Side-chain replacements in a nanobody against the sulfurtransferase TusA

A loop cysteine, next to a proline and flanked by helices, was the most distinctive residue of this site on the sulfurtransferase TusA from Commensalibacter. The binder was a nanobody (VHH), numbered here sequentially along its chain and not by an antibody scheme.

Target sequence: MGEIILDLKDLRCPLPILKANRVLQTLEPGDCLRVLATDRHTIKDFHEFCRKTGHSLIAFSEQGNNLSFLIKKK

Starting nanobody: QLQLVESGGGLVQAGGSMRLSCAASGTSDFAYLGWHRQAPGKQRELVAKILLGSISYDDSVKGRFTISRDNTKNTVYLQMNSLKVEDTAVYYCAAIDRYYIDELYWGQGTQVTVSS

A model of the two together, with the target as the first chain:
Amino acid sequence: MGEIILDLKDLRCPLPILKANRVLQTLEPGDCLRVLATDRHTIKDFHEFCRKTGHSLIAFSEQGNNLSFLIKKK
Amino acid sequence: QLQLVESGGGLVQAGGSMRLSCAASGTSDFAYLGWHRQAPGKQRELVAKILLGSISYDDSVKGRFTISRDNTKNTVYLQMNSLKVEDTAVYYCAAIDRYYIDELYWGQGTQVTVSS
């Protein structure tokens, strides 16, 4: 399964985490979800979310206020 | 229908402690439970949250405030220690149901006033 891009820019905590979790529930193990965000709460939230759920946060990047998280479904 | 009622606010001297309560009714399965506050003339800001079971705090209250939940009473708490004058605000409980994540519910708020 290819990479799915989920644009959650301009959404504030807790919506980016909740919407990303909903999409991940529809994916198969090993599928990748790329999440785009601007709320800096997401940095800690996605690290904790992946640690707790077992999904892999395999990439994080930041360009200005734009954040990108690459999450591999466990 | 989800309803939230805050209580426990009041007047306290700086350095003191206070515990806020938020009684929830209508559902007990939450994706999000949070405490927010709004000081006069400022925007409402996040203080502490439980998000999908993970607890976190704003840096300004870390080490002084503790969020907790009593599932048997469907109540969320905010224990506030070492209070500062800048903690003065109306404190609001907020919640999102596990299944209806587009609906953020707010309580009516409880005033916390910290005097020097």
């Amino acid at each position: 399964m290819g990479e799915i891009i989920l644009d959650l820019k301009d959404l504030r905590c807790p919506l980016p985490i909740l919407k990303a979790n909903r999409v991940l529930q529809t994916l198969e193990p090993g599928d990748c979800l790329r999440v785009l965000a601007t709320d800096r709460h997401t940095i800690k939230d996605f690290h904790e979310f992946c640690r707790k759920t077992g999904h892999s946060l395999i990439a994080f990047s930041e360009q200005g206020n734009n954040l990108s998280f690459l999450i591999k479904k466990k | 229908q989800l309803q939230l009622v805050e209580s426990g606010g009041g007047l306290v001297q700086a350095g003191g402690s206070m515990r806020l309560s938020c009684a929830a009714s209508g559902t007990s399965d939450f994706a999000y439970l949070g405490w927010h506050r709004q000081a006069p003339g400022k925007q409402r800001e996040l203080v502490a949250k439980i998000l999908l079971g993970s607890i976190s705090y704003d840096d300004s209250v870390k080490g002084r405030f503790t969020i907790s939940r009593d599932n048997t009473k469907n109540t969320v708490y905010l224990q506030m220690n070492s209070l500062k004058v800048e903690d003065t605000a109306v404190y609001y409980c907020a919640a999102i149901d596990r299944y209806y994540i587009d609906e953020l519910y707010w309580g009516q708020g409880t005033q916390v006033t910290v005097s020097s």

All structures and binding outcomes here were predicted from modelled interfaces, and none was measured.

In the starting model, the nanobody's Ala31 and Tyr32 in CDR1 rested on target Leu18 and Pro14, respectively. In CDR2, Lys49 lay against target Cys13 and formed a salt bridge with target Asp45, while Leu51 and Leu52 covered a largely nonpolar patch including target Pro14, Ile17, Leu18 and Phe49. CDR3 set Ile96 against target Pro14 and Leu18, and paired Asp102 with target Lys19. Each round made replacements in the best nanobody so far, called the parent.

1. Tyr32Met, Ser56Arg and Ile101Val together ranked far below the starting design. Tyr32 had covered target Pro14, Ser56 had grazed target Lys44 and Asp45, and Ile101 had leaned on target Leu18, Lys19 and Arg22. The variant could not be placed reliably, so there were no new contacts to show which replacement mattered.

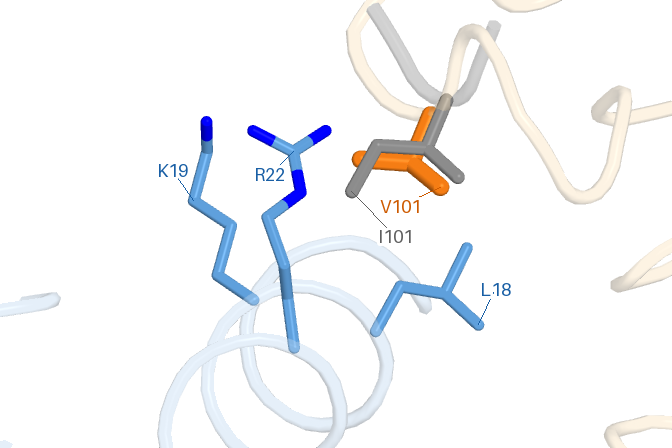
Ile101Val near target Leu18, Lys19 and Arg22, with the old side chain gray, the new one orange and target residues blue. Dashes in these pictures mark polar contacts in a single prediction; the description keeps to bonds found in a majority of the models.

2. Leu51Tyr with Leu52Phe was predicted to weaken binding. Both rings reached target Phe49, but the nanobody shifted: position 51 left target Pro14, and positions 31, 51, 52 and 96 all lost target Leu18. New contacts, including a hydrogen bond from Ser54 to target Lys44, did not compensate. The aromatic pair may have been too bulky for the space the leucines had filled.

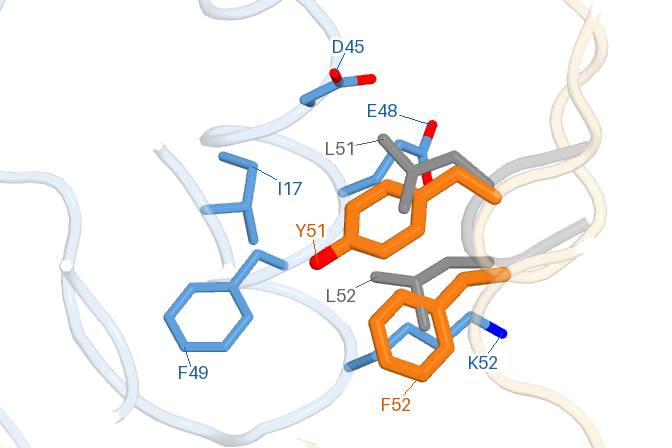
Leu51Tyr and Leu52Phe with target Ile17, Asp45, Phe49 and Lys52, the old binder laid onto the new pose.

3. Ile101Gly was predicted to be neutral, and the parent stayed. The isoleucine's packing against target Leu18, Lys19 and Arg22 dwindled to a faint contact with Arg22. However, the neighbouring Asp102 gained contact with target Leu15 and a salt bridge to target Arg22, plausibly offsetting the loss.

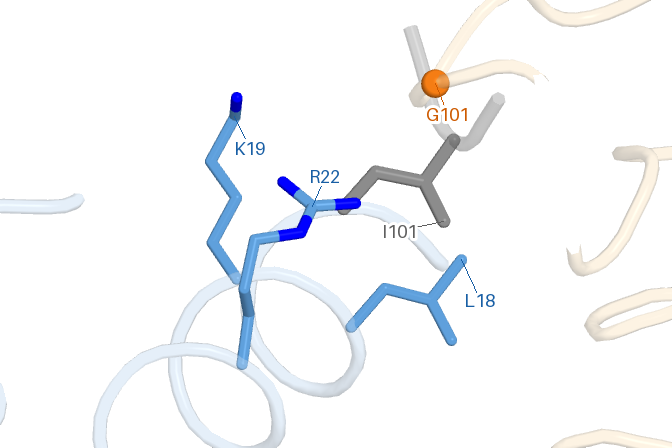
Ile101Gly beside target Leu18, Lys19 and Arg22.

4. Ser54Ile with Ile101Gly came out ahead in the prediction and became the parent. Ser54 had rested on target Glu48, whereas isoleucine also reached target Lys52. The Gly101 backbone hydrogen-bonded to target Arg22, Asp102 repeated its gains, and Leu51 lost target Asp45. Since Ile101Gly alone had been neutral, Ile54 probably made the difference, perhaps by covering the hydrocarbon stems of those charged side chains.

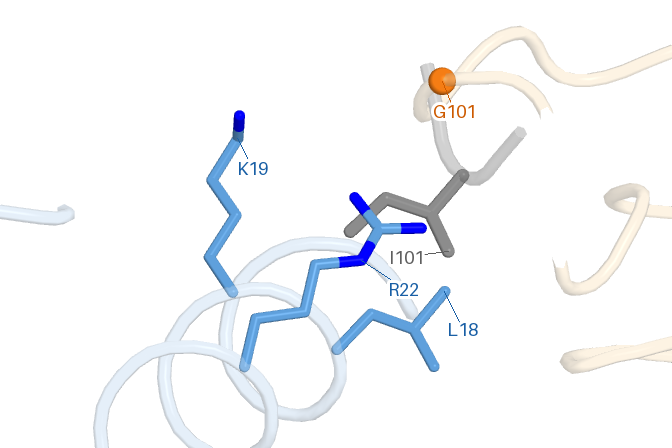
The Ile101Gly replacement with target Leu18, Lys19 and Arg22.

5. Ser56Gly ranked level with the parent and was not kept. The serine had only brushed target Glu48, and glycine made no lasting contact. Elsewhere, nanobody Arg44 gained a backbone hydrogen bond to target Arg12, while Ile96 lost target Pro14. The serine side chain apparently contributed little.

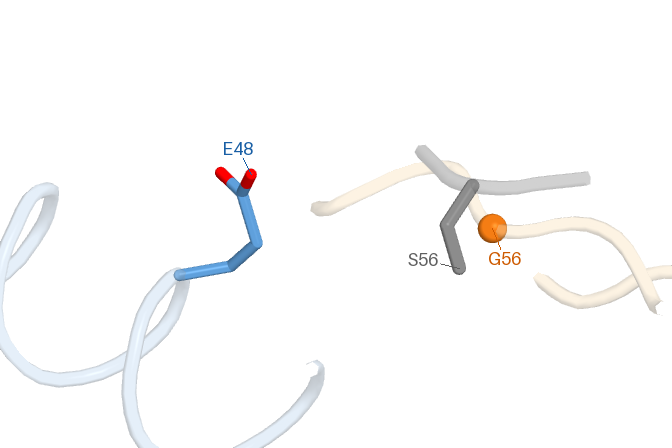
Ser56Gly next to target Glu48.

6. Ala31Trp with Tyr32Ile was predicted to be strongly deleterious. The original residues had sat against target Leu18 and Pro14, and no dependable binding geometry emerged without them. Tryptophan may have crowded the site, or branched isoleucine may have been a poor substitute for a flat ring against proline.

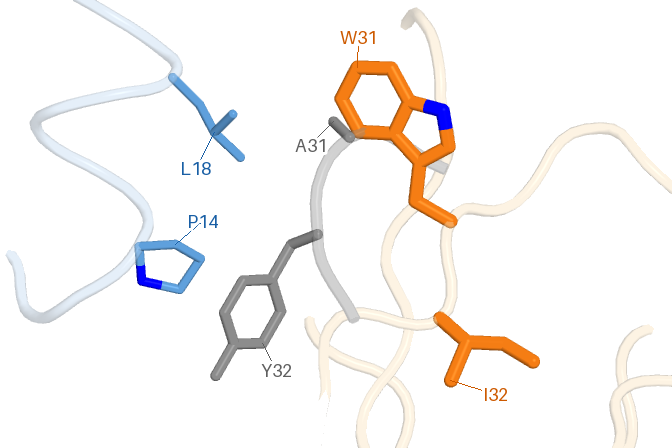
Ala31Trp and Tyr32Ile with target Pro14 and Leu18, the variant laid onto the earlier design's pose.

7. Tyr32His, Ser56Asp and Ile96Arg scored far below the parent. The model gave no trustworthy arrangement, leaving only the old contacts to reason from. Tyr32 had covered target Pro14, and Ile96 both target Pro14 and Leu18, so more polar side chains may have suited that surface poorly. Asp56 could also have been repelled by target Glu48.

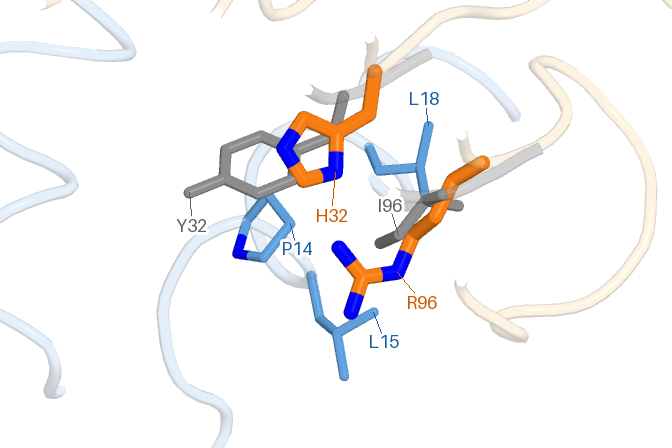
Ile96Arg and Tyr32His near target Pro14, Leu15 and Leu18.

8. Leu51Phe with Ile54Glu fell far behind in the prediction. Leu51 had fitted against target Pro14, Ile17 and Leu18, and Ile54 against target Glu48 and Lys52, but the variant's position was uncertain. An oversized ring at 51 and a carboxylate facing target Glu48 were both plausible causes.

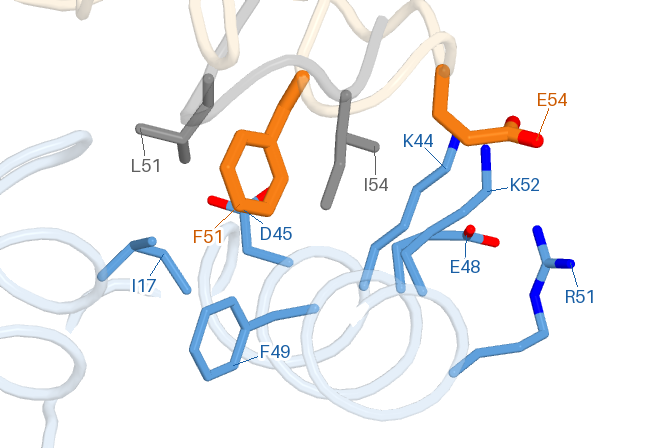
Leu51Phe and Ile54Glu among target Ile17, Asp45, Glu48, Phe49 and Lys52.

9. Lys49Asp alone was predicted to weaken binding greatly. Lysine had offered a long chain to target Cys13 and a positive tip to target Asp45. Aspartate is shorter and negative, so it probably turned a salt bridge into repulsion, and no reliable complex was found. Here the loss could be traced to a single position.

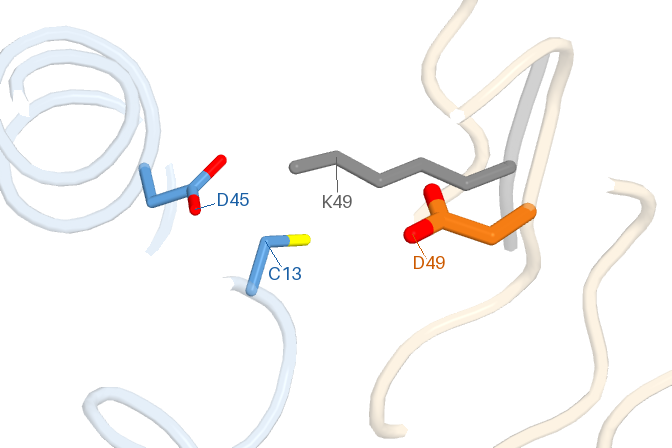
Lys49Asp with target Cys13 and Asp45.

10. Tyr57Ala ranked higher and was carried forward. Both tyrosine and alanine at this CDR2 position made only marginal contact with target Lys44, so the contacts did not explain the gain.

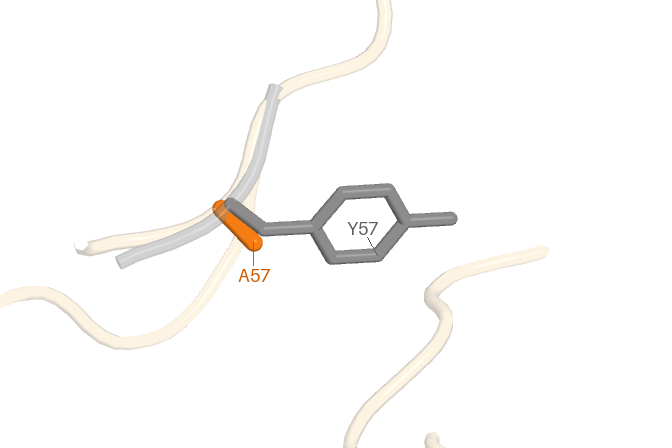
Tyr57Ala, with no target residue close enough to be drawn.

11. Ala31Ile with Ile96Lys scored below the new parent. Both positions still met target Leu18, but Lys96 lacked the isoleucine's contact with target Pro14. Leu51 also lost target Pro14 and Leu18, and Leu52 lost the latter. Gains elsewhere, such as a hydrogen bond from nanobody Asp58 to target His41, apparently could not repay the loosened nonpolar centre.

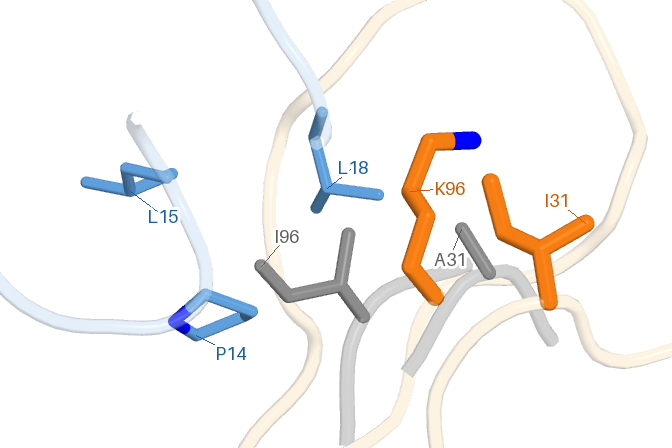
Ile96Lys and Ala31Ile by target Pro14, Leu15 and Leu18.

12. Ala57Tyr with Arg98Ala came out behind. The restored tyrosine only skimmed target Lys44, position 98 had no persistent target contact in either form, and Asp102 stopped packing against target Lys19. Undoing round 10 could account for the decline, although Arg98Ala was never tested separately.

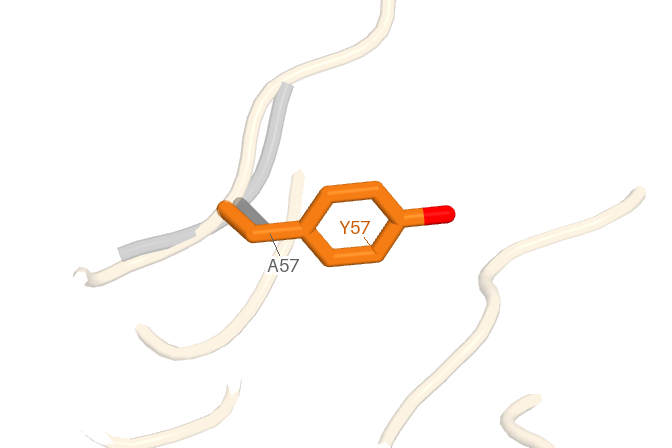
Ala57Tyr, with no target residue near enough to show.

13. Tyr32Trp with Ala57Asp ranked much lower. Tyr32 had lain on target Pro14 and Ala57 had been just within reach of target Lys44, but the variant could not be positioned with confidence. The larger ring may not have fitted, or the added charge may have been unwelcome despite the nearby lysine.

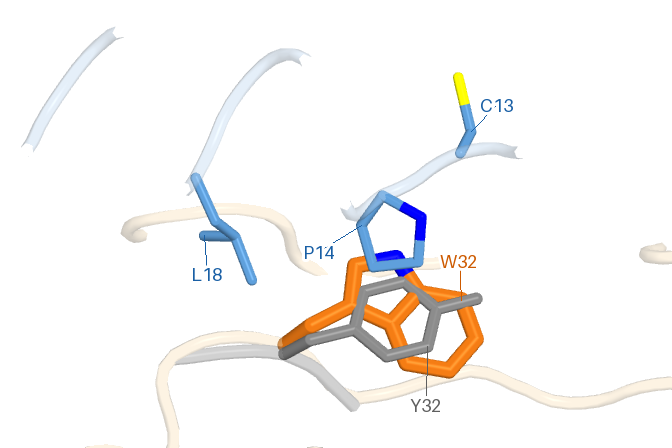
Tyr32Trp beside target Cys13, Pro14 and Leu18.

14. Tyr32Phe with Lys49Ile was predicted to weaken binding sharply. Phe32 kept the contact with target Pro14, whereas Ile49 merely grazed target Cys13 and His41 and could form no salt bridge with target Asp45. Together with round 9, this suggested that position 49 needed its positive charge, though losing the tyrosine hydroxyl may also have counted.

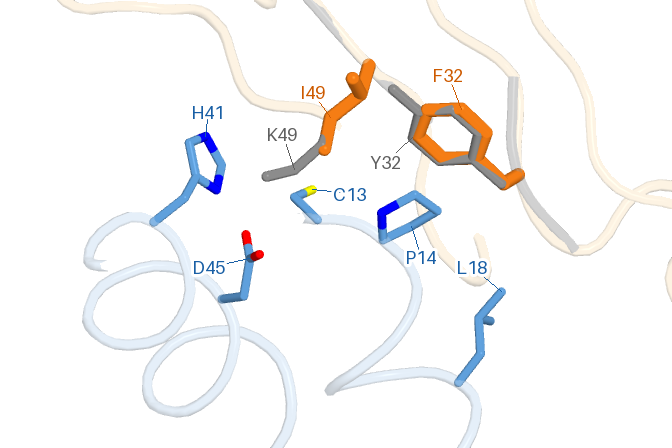
Lys49Ile and Tyr32Phe with target Cys13, Pro14, His41 and Asp45.

15. Ile55Pro with Leu104Glu was predicted to be beneficial, and both entered the parent. Position 55 made no stable target contact before or after, Glu104 came just within reach of target Pro14, and Asp102 lost packing against target Lys19. These contacts offered no clear explanation. Proline restricts the backbone and might have steadied CDR2, but neither replacement was isolated.

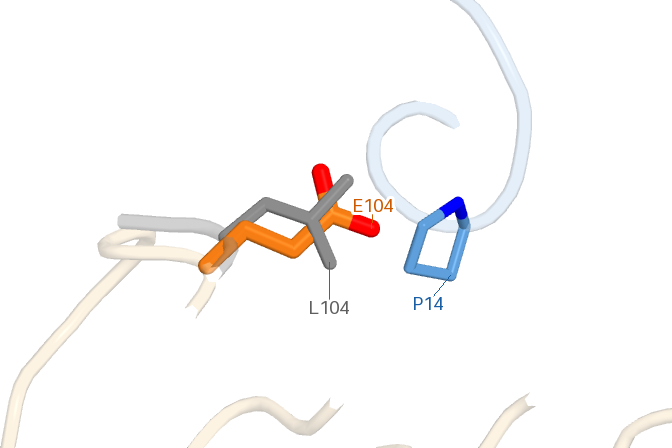
Leu104Glu near target Pro14.

16. Leu51Phe with Ile54Asn scored far below that parent. Leu51 had been touching target Pro14, Ile17, Leu18 and once more Asp45, while Ile54 had spanned target Glu48 and Lys52. As in round 8, a ring at 51 plus a polar residue at 54 gave no credible placement, so crowding and lost nonpolar contact could not be told apart.

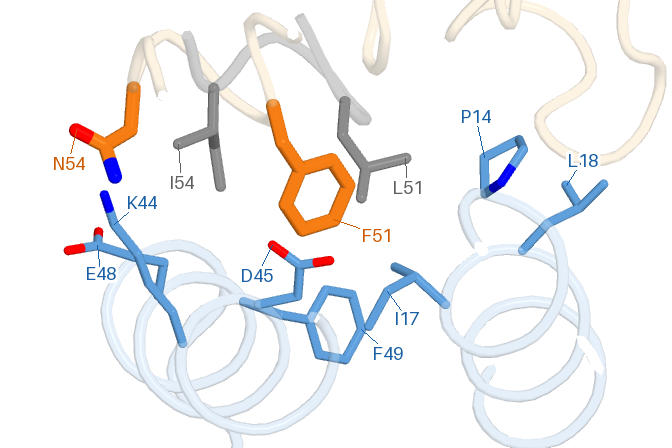
Leu51Phe and Ile54Asn among target Pro14, Ile17, Leu18, Asp45 and Glu48.

17. Ala31Met, Tyr99Ser and Tyr100Ser together scored above the parent and were all kept. Methionine met target Leu18 as alanine had, and its flexible nonpolar chain may have covered that residue more fully. Positions 99 and 100 made no sustained target contact as tyrosines or serines, but an indirect effect through CDR3 remained possible.

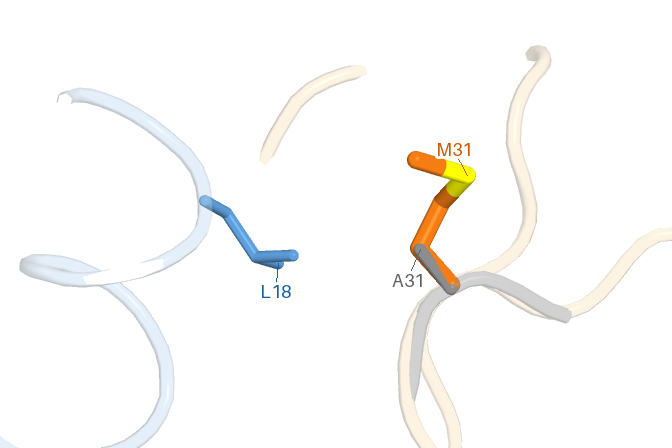
Ala31Met against target Leu18.

18. Tyr32Phe with Ile54Ser came out far behind in the prediction. Phe32 stayed on target Pro14. Ser54 hydrogen-bonded to target Glu48 and Lys52 but packed only against the glutamate. Exposed hydrogen bonds compete with water and may have been worth less than the isoleucine's packing, in keeping with round 4, although Tyr32Phe could have shared the blame.

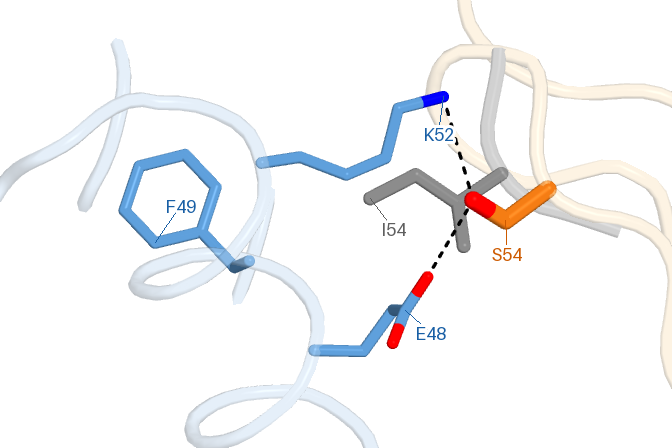
Ile54Ser with target Glu48, Phe49 and Lys52.

19. Tyr32Phe, Leu52Tyr and Gly101Ala ranked lower than the parent. Tyr52 retained the leucine's contacts, added target Ile17, hydrogen-bonded to target Asn21 and made a backbone hydrogen bond to target Lys52. Phe32 still met target Pro14, but Ala101 lost the backbone hydrogen bond to target Arg22, and Leu51 lost target Leu18. Those losses, or the missing hydroxyl at 32, may have outweighed the additions.

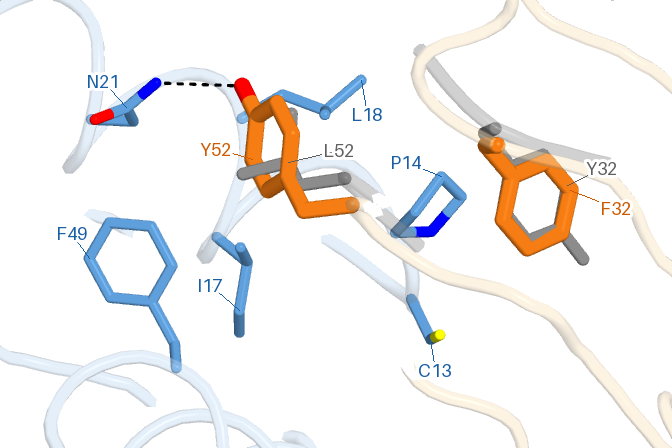
Leu52Tyr and Tyr32Phe with target Pro14, Ile17, Leu18, Asn21 and Phe49.

The best design overall was the one from round 17, which ranked far above the start in the prediction. It carried Ala31Met, Ser54Ile, Ile55Pro, Tyr57Ala, Tyr99Ser, Tyr100Ser, Ile101Gly and Leu104Glu. Its interface was modelled with confidence and included a framework contact between nanobody Leu46 and target His41.

Final nanobody: QLQLVESGGGLVQAGGSMRLSCAASGTSDFMYLGWHRQAPGKQRELVAKILLGIPSADDSVKGRFTISRDNTKNTVYLQMNSLKVEDTAVYYCAAIDRSSGDEEYWGQGTQVTVSS

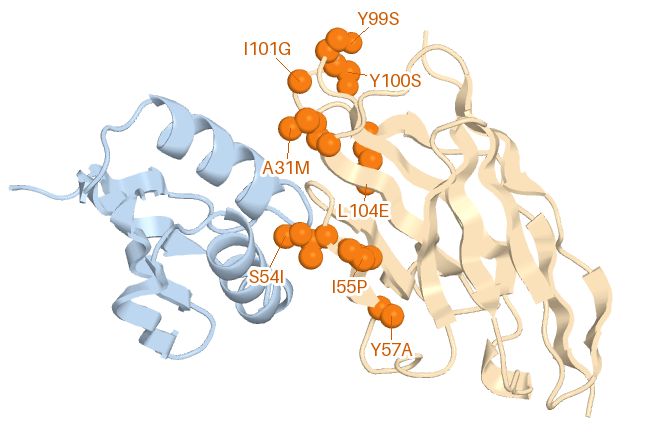
The whole final complex, with the target pale blue, the binder pale orange and side chains that differ from the start as orange spheres.

For this target, the predictions favored a nonpolar centre built from moderately sized side chains. Nanobody Met31, Leu51, Leu52 and Ile96 converged on target Leu18, while Tyr32, Leu51 and Ile96 covered target Pro14. Tyrosine was the safest choice at 32: every variant that replaced it fell behind, even with phenylalanine, although each also carried other replacements.

Around that centre, the predictions favored complementary charges, most clearly the long, positive Lys49 opposite target Asp45. The acidic Asp102 paired with target Lys19 and Arg22, reaching the arginine once position 101 was glycine, but was never itself replaced. At 54, nonpolar isoleucine appeared preferable even though target Glu48 and Lys52 are charged, and at 57, alanine ranked above tyrosine.

The clearest thing to avoid was reversing the charge at 49. Variants with isoleucine at 49, aromatics at 51 or 52, tryptophan in CDR1, positive residues at 96 or polar residues at 54 also ranked lower, though that evidence came from combined replacements. Extra hydrogen bonds did not rescue variants that loosened the packing on target Leu18, so the predictions favored preserving that packing first.